# Substitutions in a nanobody against a DNA packaging protein

The target was a DNA packaging protein, or possibly one domain of it.

Target sequence: MTVTVEDMRVMLNLDDDEGEKLLLVYIASATSFVKKAISTEADDAFFDRDDVAPLFKTAVMARTGTLYTYRVDTGDSSTYPIDATTNSIVGQLRGVYAVYAEEEANG

Starting nanobody, numbered sequentially along the chain: QVQLQESGGGLVQPGGSLRLSCAASGSSISRYVAGWYRQAPGKQREPVAISTSGSTLVYAEPVKGRFTISRDNAQNKVYLQMNSLKPEDTAVYYCWLLNKRTEEDSWGQGTQVTVSS

Predicted structure:
Amino acid sequence: MTVTVEDMRVMLNLDDDEGEKLLLVYIASATSFVKKAISTEADDAFFDRDDVAPLFKTAVMARTGTLYTYRVDTGDSSTYPIDATTNSIVGQLRGVYAVYAEEEANG
Amino acid sequence: QVQLQESGGGLVQPGGSLRLSCAASGSSISRYVAGWYRQAPGKQREPVAISTSGSTLVYAEPVKGRFTISRDNAQNKVYLQMNSLKPEDTAVYYCWLLNKRTEEDSWGQGTQVTVSS
């Protein structure tokens, strides 16, 4: 379950050869950010769950789009605008992870 | 047009440390995504660490916790601190800059790192 450069080109309405190298960088950054925002201890098995993976992909795409859009304006600082879609999904998946983590601990 | 020169490579024993430096000229590194790639004999060049201005984006899994990328915009340099070196870290290490506006990348000539008893 991986966000691709083509996913981002479709989302951002970019030309076929636009943004290849930069999007790869920002996809990697967004993926790490979203995972850590949900849980610093969750493993890949959690993110591959059928009830997690589509929301996780959506959050990563939203964050990637924000990073790409503001790449020149902000100098790539942590002061990028808060992305409401990413924030909402992270909140939902923290709740899902809490249940998942309790089940693992009890069982 | 940015030009890159790496330094700091050499021979080191397992468990040792090295600090690689990349001096940039012709443009400010603040305009770029910066990174380090490596290429071991018989393998393809692979990313090691990638950073934007003051933020680390990616470390390759084998180097997490051991390597640290950093920048000094004032001196126009990018660094890779390599700790707890292992023989499998032996490679030529390349500095890489990706222009955030033009999306053109630039590469240094590489510096050899050899980790061996």
């Amino acid at each position: 379950m991986t966000v691709t450069v083509e996913d981002m080109r479709v989302m951002l309405n970019l030309d076929d050869d636009e943004g290849e190298k930069l999007l790869l960088v920002y996809i990697a950054s967004a993926t790490s950010f979203v995972k850590k925002a949900i849980s610093t201890e969750a493993d890949d098995a959690f993110f591959d769950r059928d009830d997690v993976a589509p929301l996780f992909k959506t959050a990563v795409m939203a964050r990637t789009g924000t990073l790409y859009t503001y790449r020149v304006d902000t100098g790539d600082s942590s002061t990028y605008p808060i992305d409401a879609t990413t924030n909402s999904i992270v909140g939902q998946l923290r709740g899902v992870y809490a249940v998942y983590a309790e089940e693992e601990a009890n069982g | 047009q940015v030009q890159l020169q790496e330094s700091g490579g050499g021979l080191v024993q397992p468990g040792g440390s090295l600090r690689l430096s990349c001096a940039a000229s012709g443009s400010s590194i603040s305009r770029y995504v910066a990174g380090w790639y490596r290429q071991a004999p018989g393998k393809q060049r692979e990313p090691v660490a990638i950073s934007t201005s003051g933020s680390t984006l990616v470390y390759a899994e084998p180097v997490k916790g051991r390597f640290t990328i950093s920048r000094d915009n004032a001196q126009n340099k990018v660094y890779l601190q390599m700790n707890s070196l292992k023989p499998e870290d032996t490679a030529v290490y390349y500095c890489w800059l990706l222009n955030k506006r033009t999306e053109e990348d630039s590469w240094g000539q590489g510096t050899q790192v050899t980790v061996s008893s």

All structures and changes in binding described here were computed, and none was measured.

## K100Y

The first candidate replaced K100, in the nanobody's CDR3, with tyrosine. The lysine's backbone had formed a hydrogen bond with R71, in a loop of the target.

Computed binding went down, and the starting design remained the template. The candidate could not be placed reliably on the target, so its contacts offered no explanation. A rigid aromatic ring may have been harder to accommodate beside this loop than a flexible lysine.

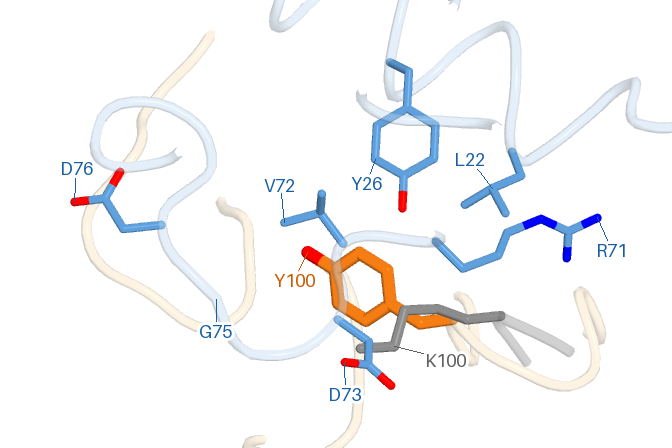
K100Y is shown near target residues L22, Y26 and R71, with the old side chain in gray, the new one in orange and the target's residues in blue. Each close-up shows one of several predicted models, with close polar atoms joined by dashes; the description keeps to bonds found in a majority of the models.

## I50E

In CDR2, I50 rested against V25 on a target helix. This candidate put a charged glutamate in its place.

Predicted binding was essentially unchanged, and the template was kept. E50 only grazed the target's V25. That so little followed from weakening the contact suggested that isoleucine had been contributing little.

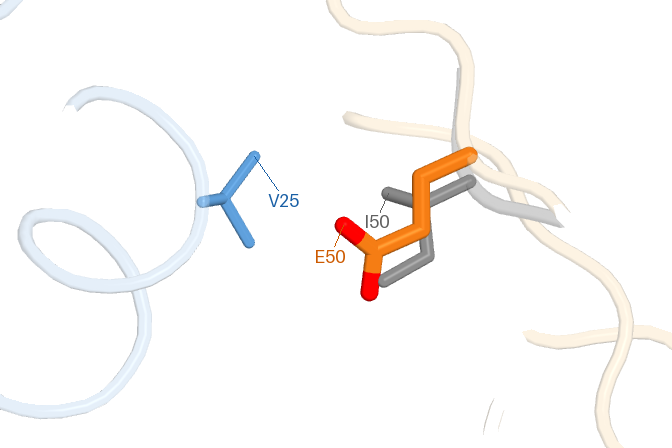
I50E is shown beside target residue V25.

## D105Y

The CDR3 residue D105 lay against the target's K21 and formed a salt bridge with it. Here it became tyrosine.

The candidate was expected to be a weaker binder and was set aside. Its model gave no dependable binding position. Tyrosine carries no negative charge, so loss of the salt bridge was a plausible cause, although added bulk could also have mattered.

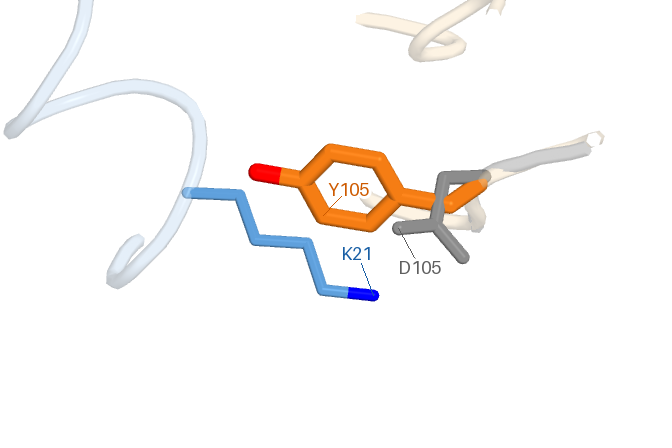
D105Y is shown beside target residue K21, with the variant laid onto the earlier design's pose.

## I50W

This candidate exchanged I50, the CDR2 neighbor of the target's V25, for tryptophan.

It came out ahead in the prediction and became the template. W50 kept the contact with V25 and also reached A28, one turn along the same target helix. Elsewhere, the nanobody's K100 gained a hydrogen bond to the backbone of target R71. The broad indole ring probably covered nonpolar surface that neither isoleucine nor glutamate could bury well.

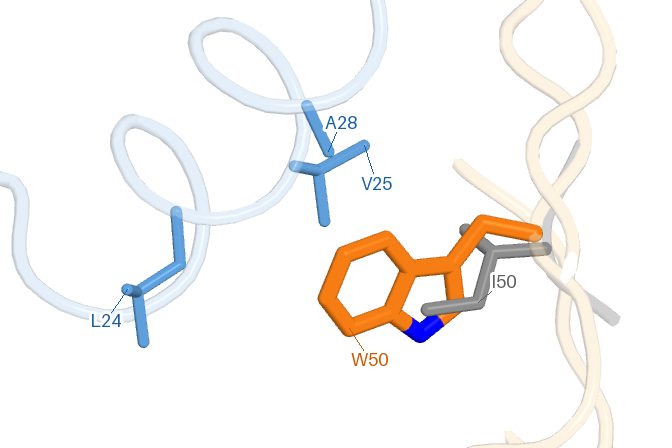
I50W is shown with target residues L24, V25 and A28.

## R101S

R101, in CDR3, leaned on V72 in the target loop. The substitution shortened it to serine.

Computed binding held level, and the I50W template stayed. S101 made only marginal contact with the target's V72, which implied that neither arginine's reach nor its charge was important here.

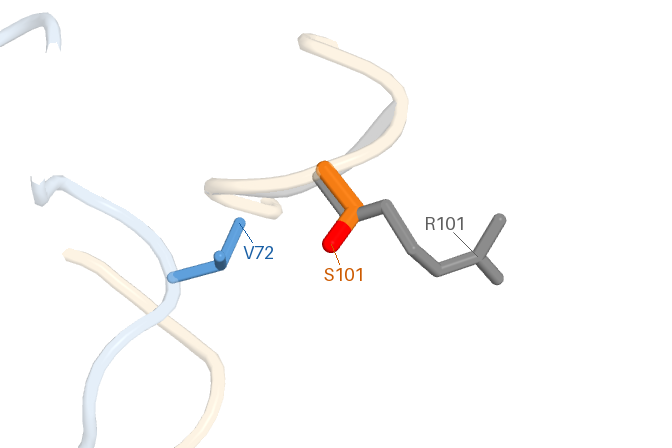
R101S is shown beside target residue V72.

## T52V

The CDR2 residue T52 touched the target's helical Y26. Changing it to valine replaced a hydroxyl with a methyl group while preserving the branched shape.

The prediction showed neither gain nor loss, so the substitution was not adopted. V52 still met Y26. The nanobody's T56 lost its contact with target S29, and its K100 lost the hydrogen bond to the backbone of target R71, without evident cost. The threonine hydroxyl appeared dispensable, but a nonpolar group of the same size added nothing.

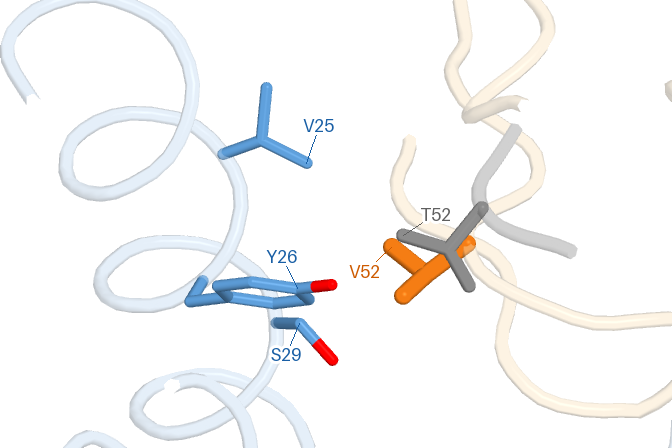
T52V is shown with target residues V25, Y26 and S29.

## D105A

This candidate trimmed D105, the CDR3 salt-bridge partner of the target's K21, to alanine.

The result was a predicted loss, leaving the template as it was. A105 still touched K21 but could not pair with its charge. Since both small alanine and large tyrosine had fallen short of aspartate, the missing carboxylate was the simplest explanation.

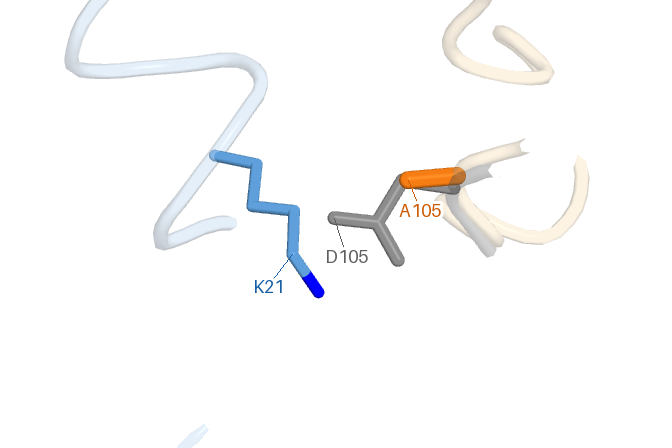
D105A is shown beside target residue K21.

## V58L, L98M, R101K and D105R

Four substitutions were made together. In the template, V58 of CDR2 contacted the target's A28 and S29. In CDR3, L98 lay against target K21 and L22, R101 touched target V72, and D105 paired with K21.

Computed binding went down sharply, and the candidate was discarded. No trustworthy complex emerged. D105R would have set a positive charge beside the target's lysine, making it a reasonable suspect, but its effect could not be separated from those of the other substitutions.

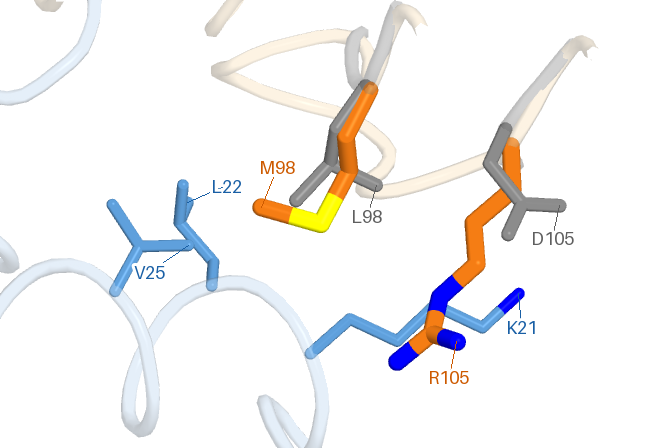
L98M and D105R are shown with target residues K21, L22 and V25, with the variant laid onto the earlier design's pose.

## V33F, T56N, V58H and K100S

This candidate altered all three CDRs. On the target helix, V33 of CDR1 had touched V25, while T56 of CDR2 met S29 and V58 met both A28 and S29. K100 of CDR3 had rested against the target's R71 and hydrogen-bonded with it.

The combination was expected to reduce affinity greatly, and the template stood. The model left the nanobody's position uncertain. Larger rings at positions 33 and 58 might have crowded the helix, but no single substitution could be blamed.

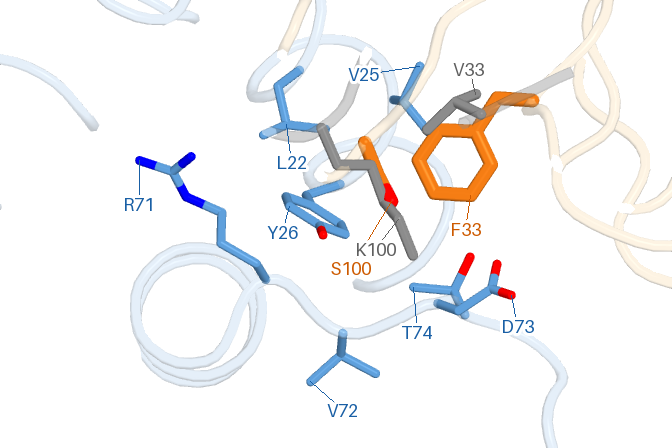
V33F and K100S are shown with target residues including V25, Y26 and R71.

## V33M, T52F, E103L and D105W

Here V33 and T52, which touched the target's V25 and Y26 respectively, were enlarged, and two acidic CDR3 residues became hydrophobic. E103 had contacted target G19 and L22 and formed hydrogen bonds to the G19 backbone and to Y68. D105 had supplied the salt bridge to target K21.

The candidate came out far behind in the prediction and was dropped. It too lacked a reliable binding position. Leucine and tryptophan could not reproduce the carboxylates' polar interactions, though the bulk added at positions 33 and 52 may also have contributed.

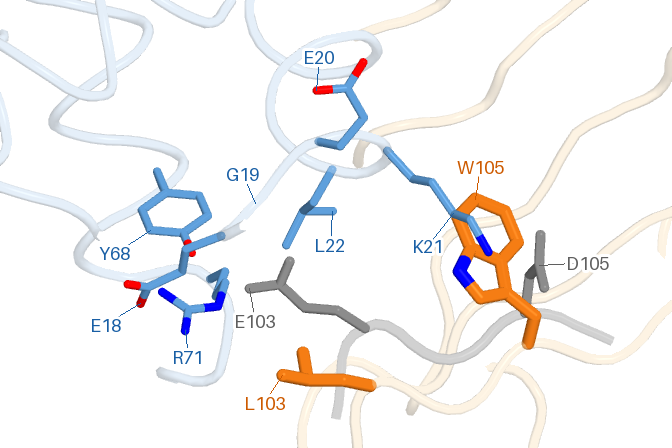
E103L and D105W are shown with target residues including G19, K21, L22 and Y68, with the variant laid onto the earlier design's pose.

## V33P

V33, the CDR1 contact with the target's V25, was changed on its own to proline.

A large predicted loss followed, so valine was retained. P33 still touched V25. The nanobody's T52 gained contact with target S29, while its K100 picked up target L22 and lost its backbone hydrogen bond to target R71. These shifts did not readily explain so large an effect. Proline restricts the backbone and lacks an amide hydrogen, so it may have disturbed the structure supporting the binding loops.

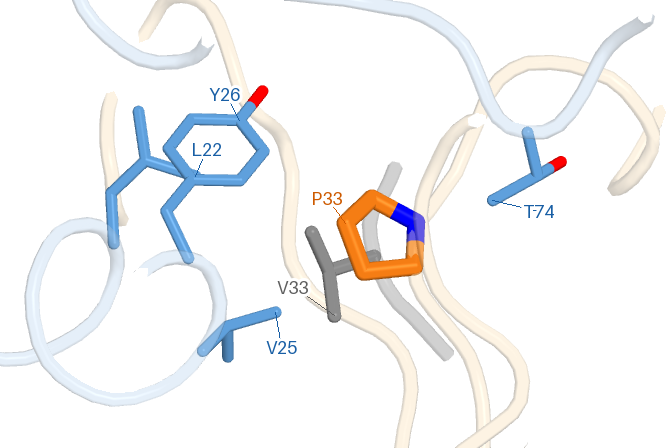
V33P is shown with target residues L22, V25, Y26 and T74.

## S30I, S53R, T56L and K100E

Neither S30 in CDR1 nor S53 in CDR2 had a persistent contact with the target. T56 touched target S29, and K100 lay against target R71 and hydrogen-bonded with it. This candidate changed all four.

It was expected to be a stronger binder and replaced the template. R53 formed hydrogen bonds to the backbone of the target's Y70 and R71 and lay against its Y80. E100 kept the backbone hydrogen bond and the packing with R71, and added hydrogen bonds to target Y26 and Y80. L56 met target L67, whereas I30 found no lasting partner.

Arginine can donate hydrogen bonds to backbone carbonyls, and glutamate can accept them from tyrosine hydroxyls. Both therefore seemed well matched to this region, although this candidate alone could not apportion the credit.

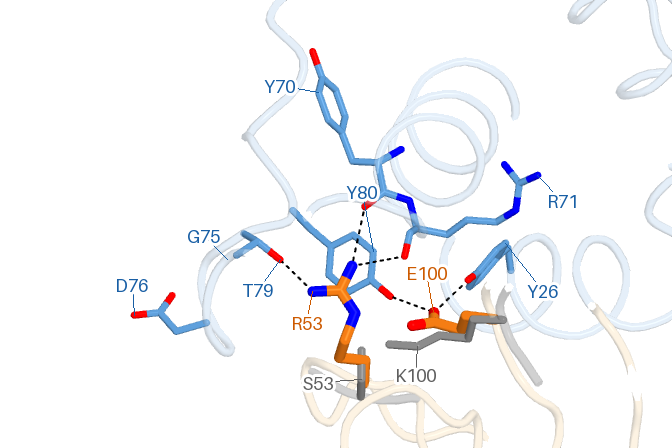
K100E and S53R are shown with target residues including Y26, Y70, R71 and Y80.

## R53Y

In the new template, R53 of CDR2 bonded to the backbone of target Y70 and R71 and touched target Y80. It was replaced with tyrosine.

The substitution was expected to reduce affinity and was not kept. Y53 lay instead against the target's G75 and D76. The nanobody's E100 lost its packing with target R71 and its hydrogen bond to target Y80, and its T52 lost target Y26, although E103 gained contact with target G19. Arginine's long reach and hydrogen-bond donors probably secured the target loop in a way that also helped neighboring contacts.

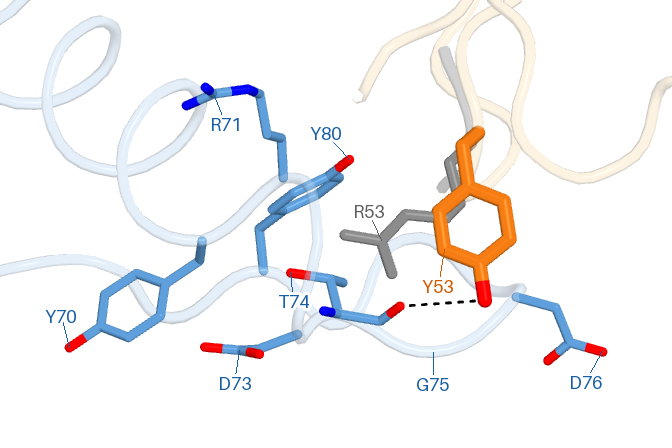
R53Y is shown with target residues including Y70, R71, G75, D76 and Y80.

## E100K

This candidate restored the original lysine at CDR3 position 100. The template's glutamate hydrogen-bonded to the target's Y26 and Y80, besides contacting its R71.

Computed binding went down steeply, and E100 stayed in the template. K100 formed hydrogen bonds with R71 but with neither tyrosine. The nanobody's R53 also lost its bonds to the target backbone, and its L56 lost target L67.

This reversal isolated glutamate as important in this background. A lysine near both the nanobody's R53 and the target's R71 may have concentrated too much positive charge, suggesting that positions 53 and 100 worked together.

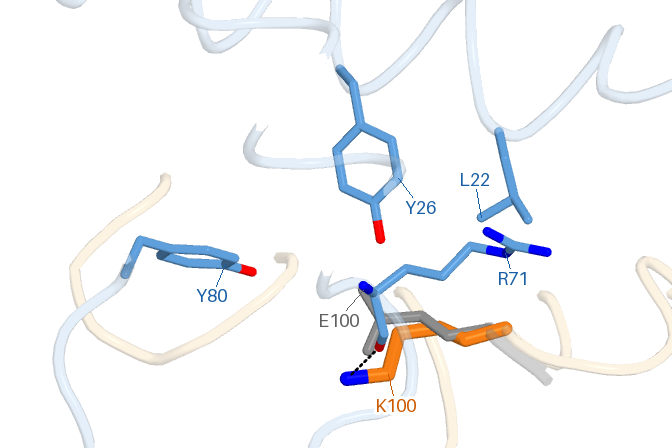
E100K is shown with target residues L22, Y26, R71 and Y80.

## T52L

T52 of CDR2, which touched the target's Y26, was changed to leucine.

The prediction showed a gain, and this candidate became the template. L52 contacted V25, Y26 and S29 along the target helix. The nanobody's R53 gained a hydrogen bond to the backbone of target S77, while its L56 lost contact with target L67. Valine had made no difference in an earlier template, so leucine's benefit probably came from extending nonpolar surface farther along the helix.

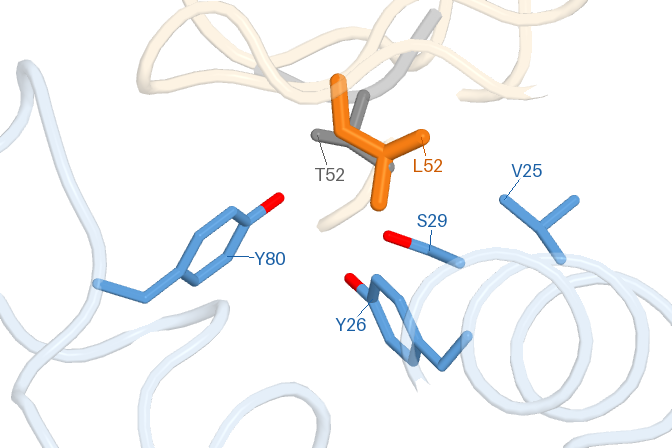
T52L is shown with target residues V25, Y26, S29 and Y80.

## V58H

V58 in CDR2 sat against the target's A28 and S29. Histidine, previously introduced there only in a combination, was now tried alone.

The candidate came out behind in the prediction, and the template was unchanged. H58 still touched A28 and formed hydrogen bonds to its backbone and to target S32, but no longer lay against S29. Polar groups must shed water to bond at an interface, and the new bonds may not have repaid that cost and the loss of valine's compact fit.

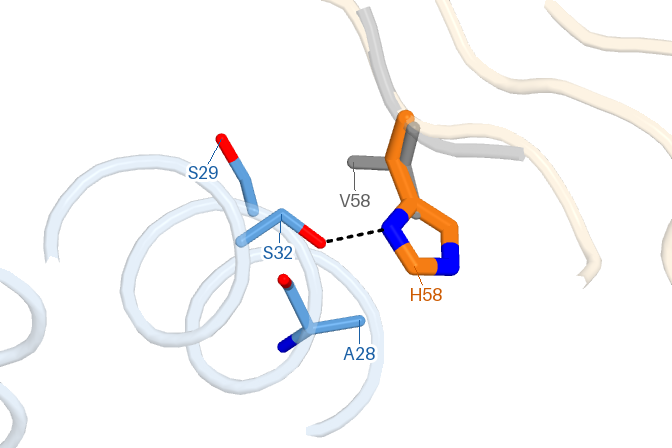
V58H is shown with target residues A28, S29 and S32.

## L52E

L52 of CDR2, spanning the target's V25, Y26 and S29, was exchanged for glutamate.

This candidate was expected to be a much weaker binder, so leucine remained. E52 kept Y26 but lost V25 and S29, instead touching and hydrogen-bonding to target Y80. The nanobody's E100 lost its own bond to Y80, and its G54 lost a backbone-to-backbone hydrogen bond with target S78, while its I30 gained contact with target D76. The new carboxylate probably competed with E100 while giving up nonpolar coverage of the helix.

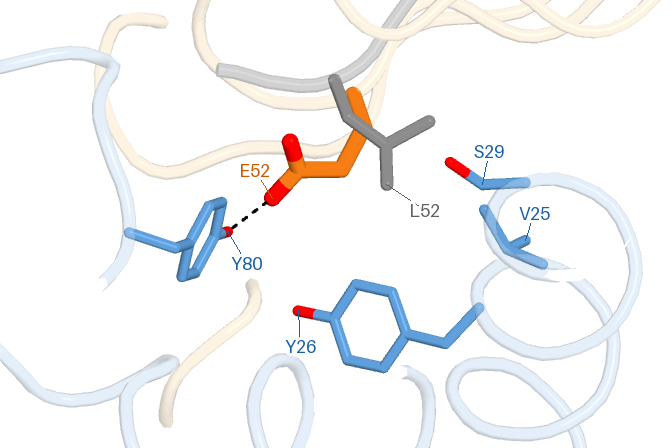
L52E is shown with target residues V25, Y26, S29 and Y80.

## The final design

The best design overall was the T52L template, which carried S30I, I50W, T52L, S53R, T56L and K100E. It was expected to be a much stronger binder than the starting nanobody, and its interface was predicted with confidence.

Final sequence: QVQLQESGGGLVQPGGSLRLSCAASGSSIIRYVAGWYRQAPGKQREPVAWSLRGSLLVYAEPVKGRFTISRDNAQNKVYLQMNSLKPEDTAVYYCWLLNERTEEDSWGQGTQVTVSS

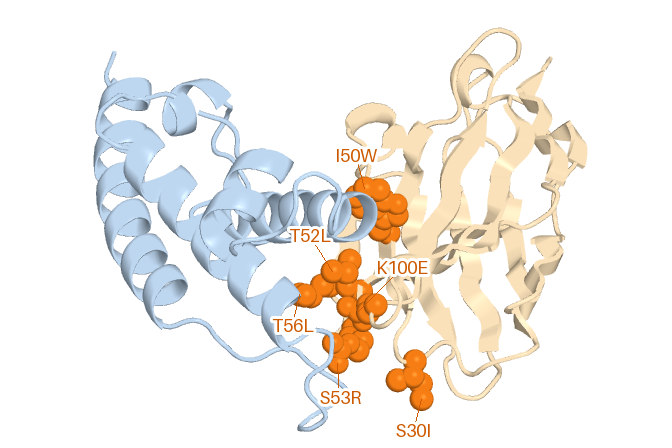
The whole final complex is shown with the target in pale blue, the nanobody in pale orange and the side chains that differ from the start as orange spheres.

## What the predictions favor for this target

On the target helix around V25, Y26, A28 and S29, the predictions favored nonpolar side chains of suitable size: a broad tryptophan at nanobody position 50, leucine at 52 and compact valines at 33 and 58. The nanobody's W96 and L98 extended this surface across target V25, K21 and L22, though neither was tested alone.

Toward the target loop from R71 to Y80, the predictions favored specific polar partners. The nanobody needed arginine at 53 to reach the loop's backbone and glutamate at 100 to engage target Y26 and Y80. Aspartate was preferred at 105, opposite target K21. The nanobody's E103 bonded to target G19 and Y68 and formed a salt bridge with R71 in the final model, but its individual value was not isolated, nor was that of I30 or L56. Position 101 tolerated serine.

The predictions argued against proline at nanobody position 33, glutamate at 52, tyrosine at 53, histidine at 58, lysine or tyrosine at 100, and removal of the negative charge at 105. New hydrogen bonds were not enough when they came at the expense of nonpolar packing or displaced an existing partner.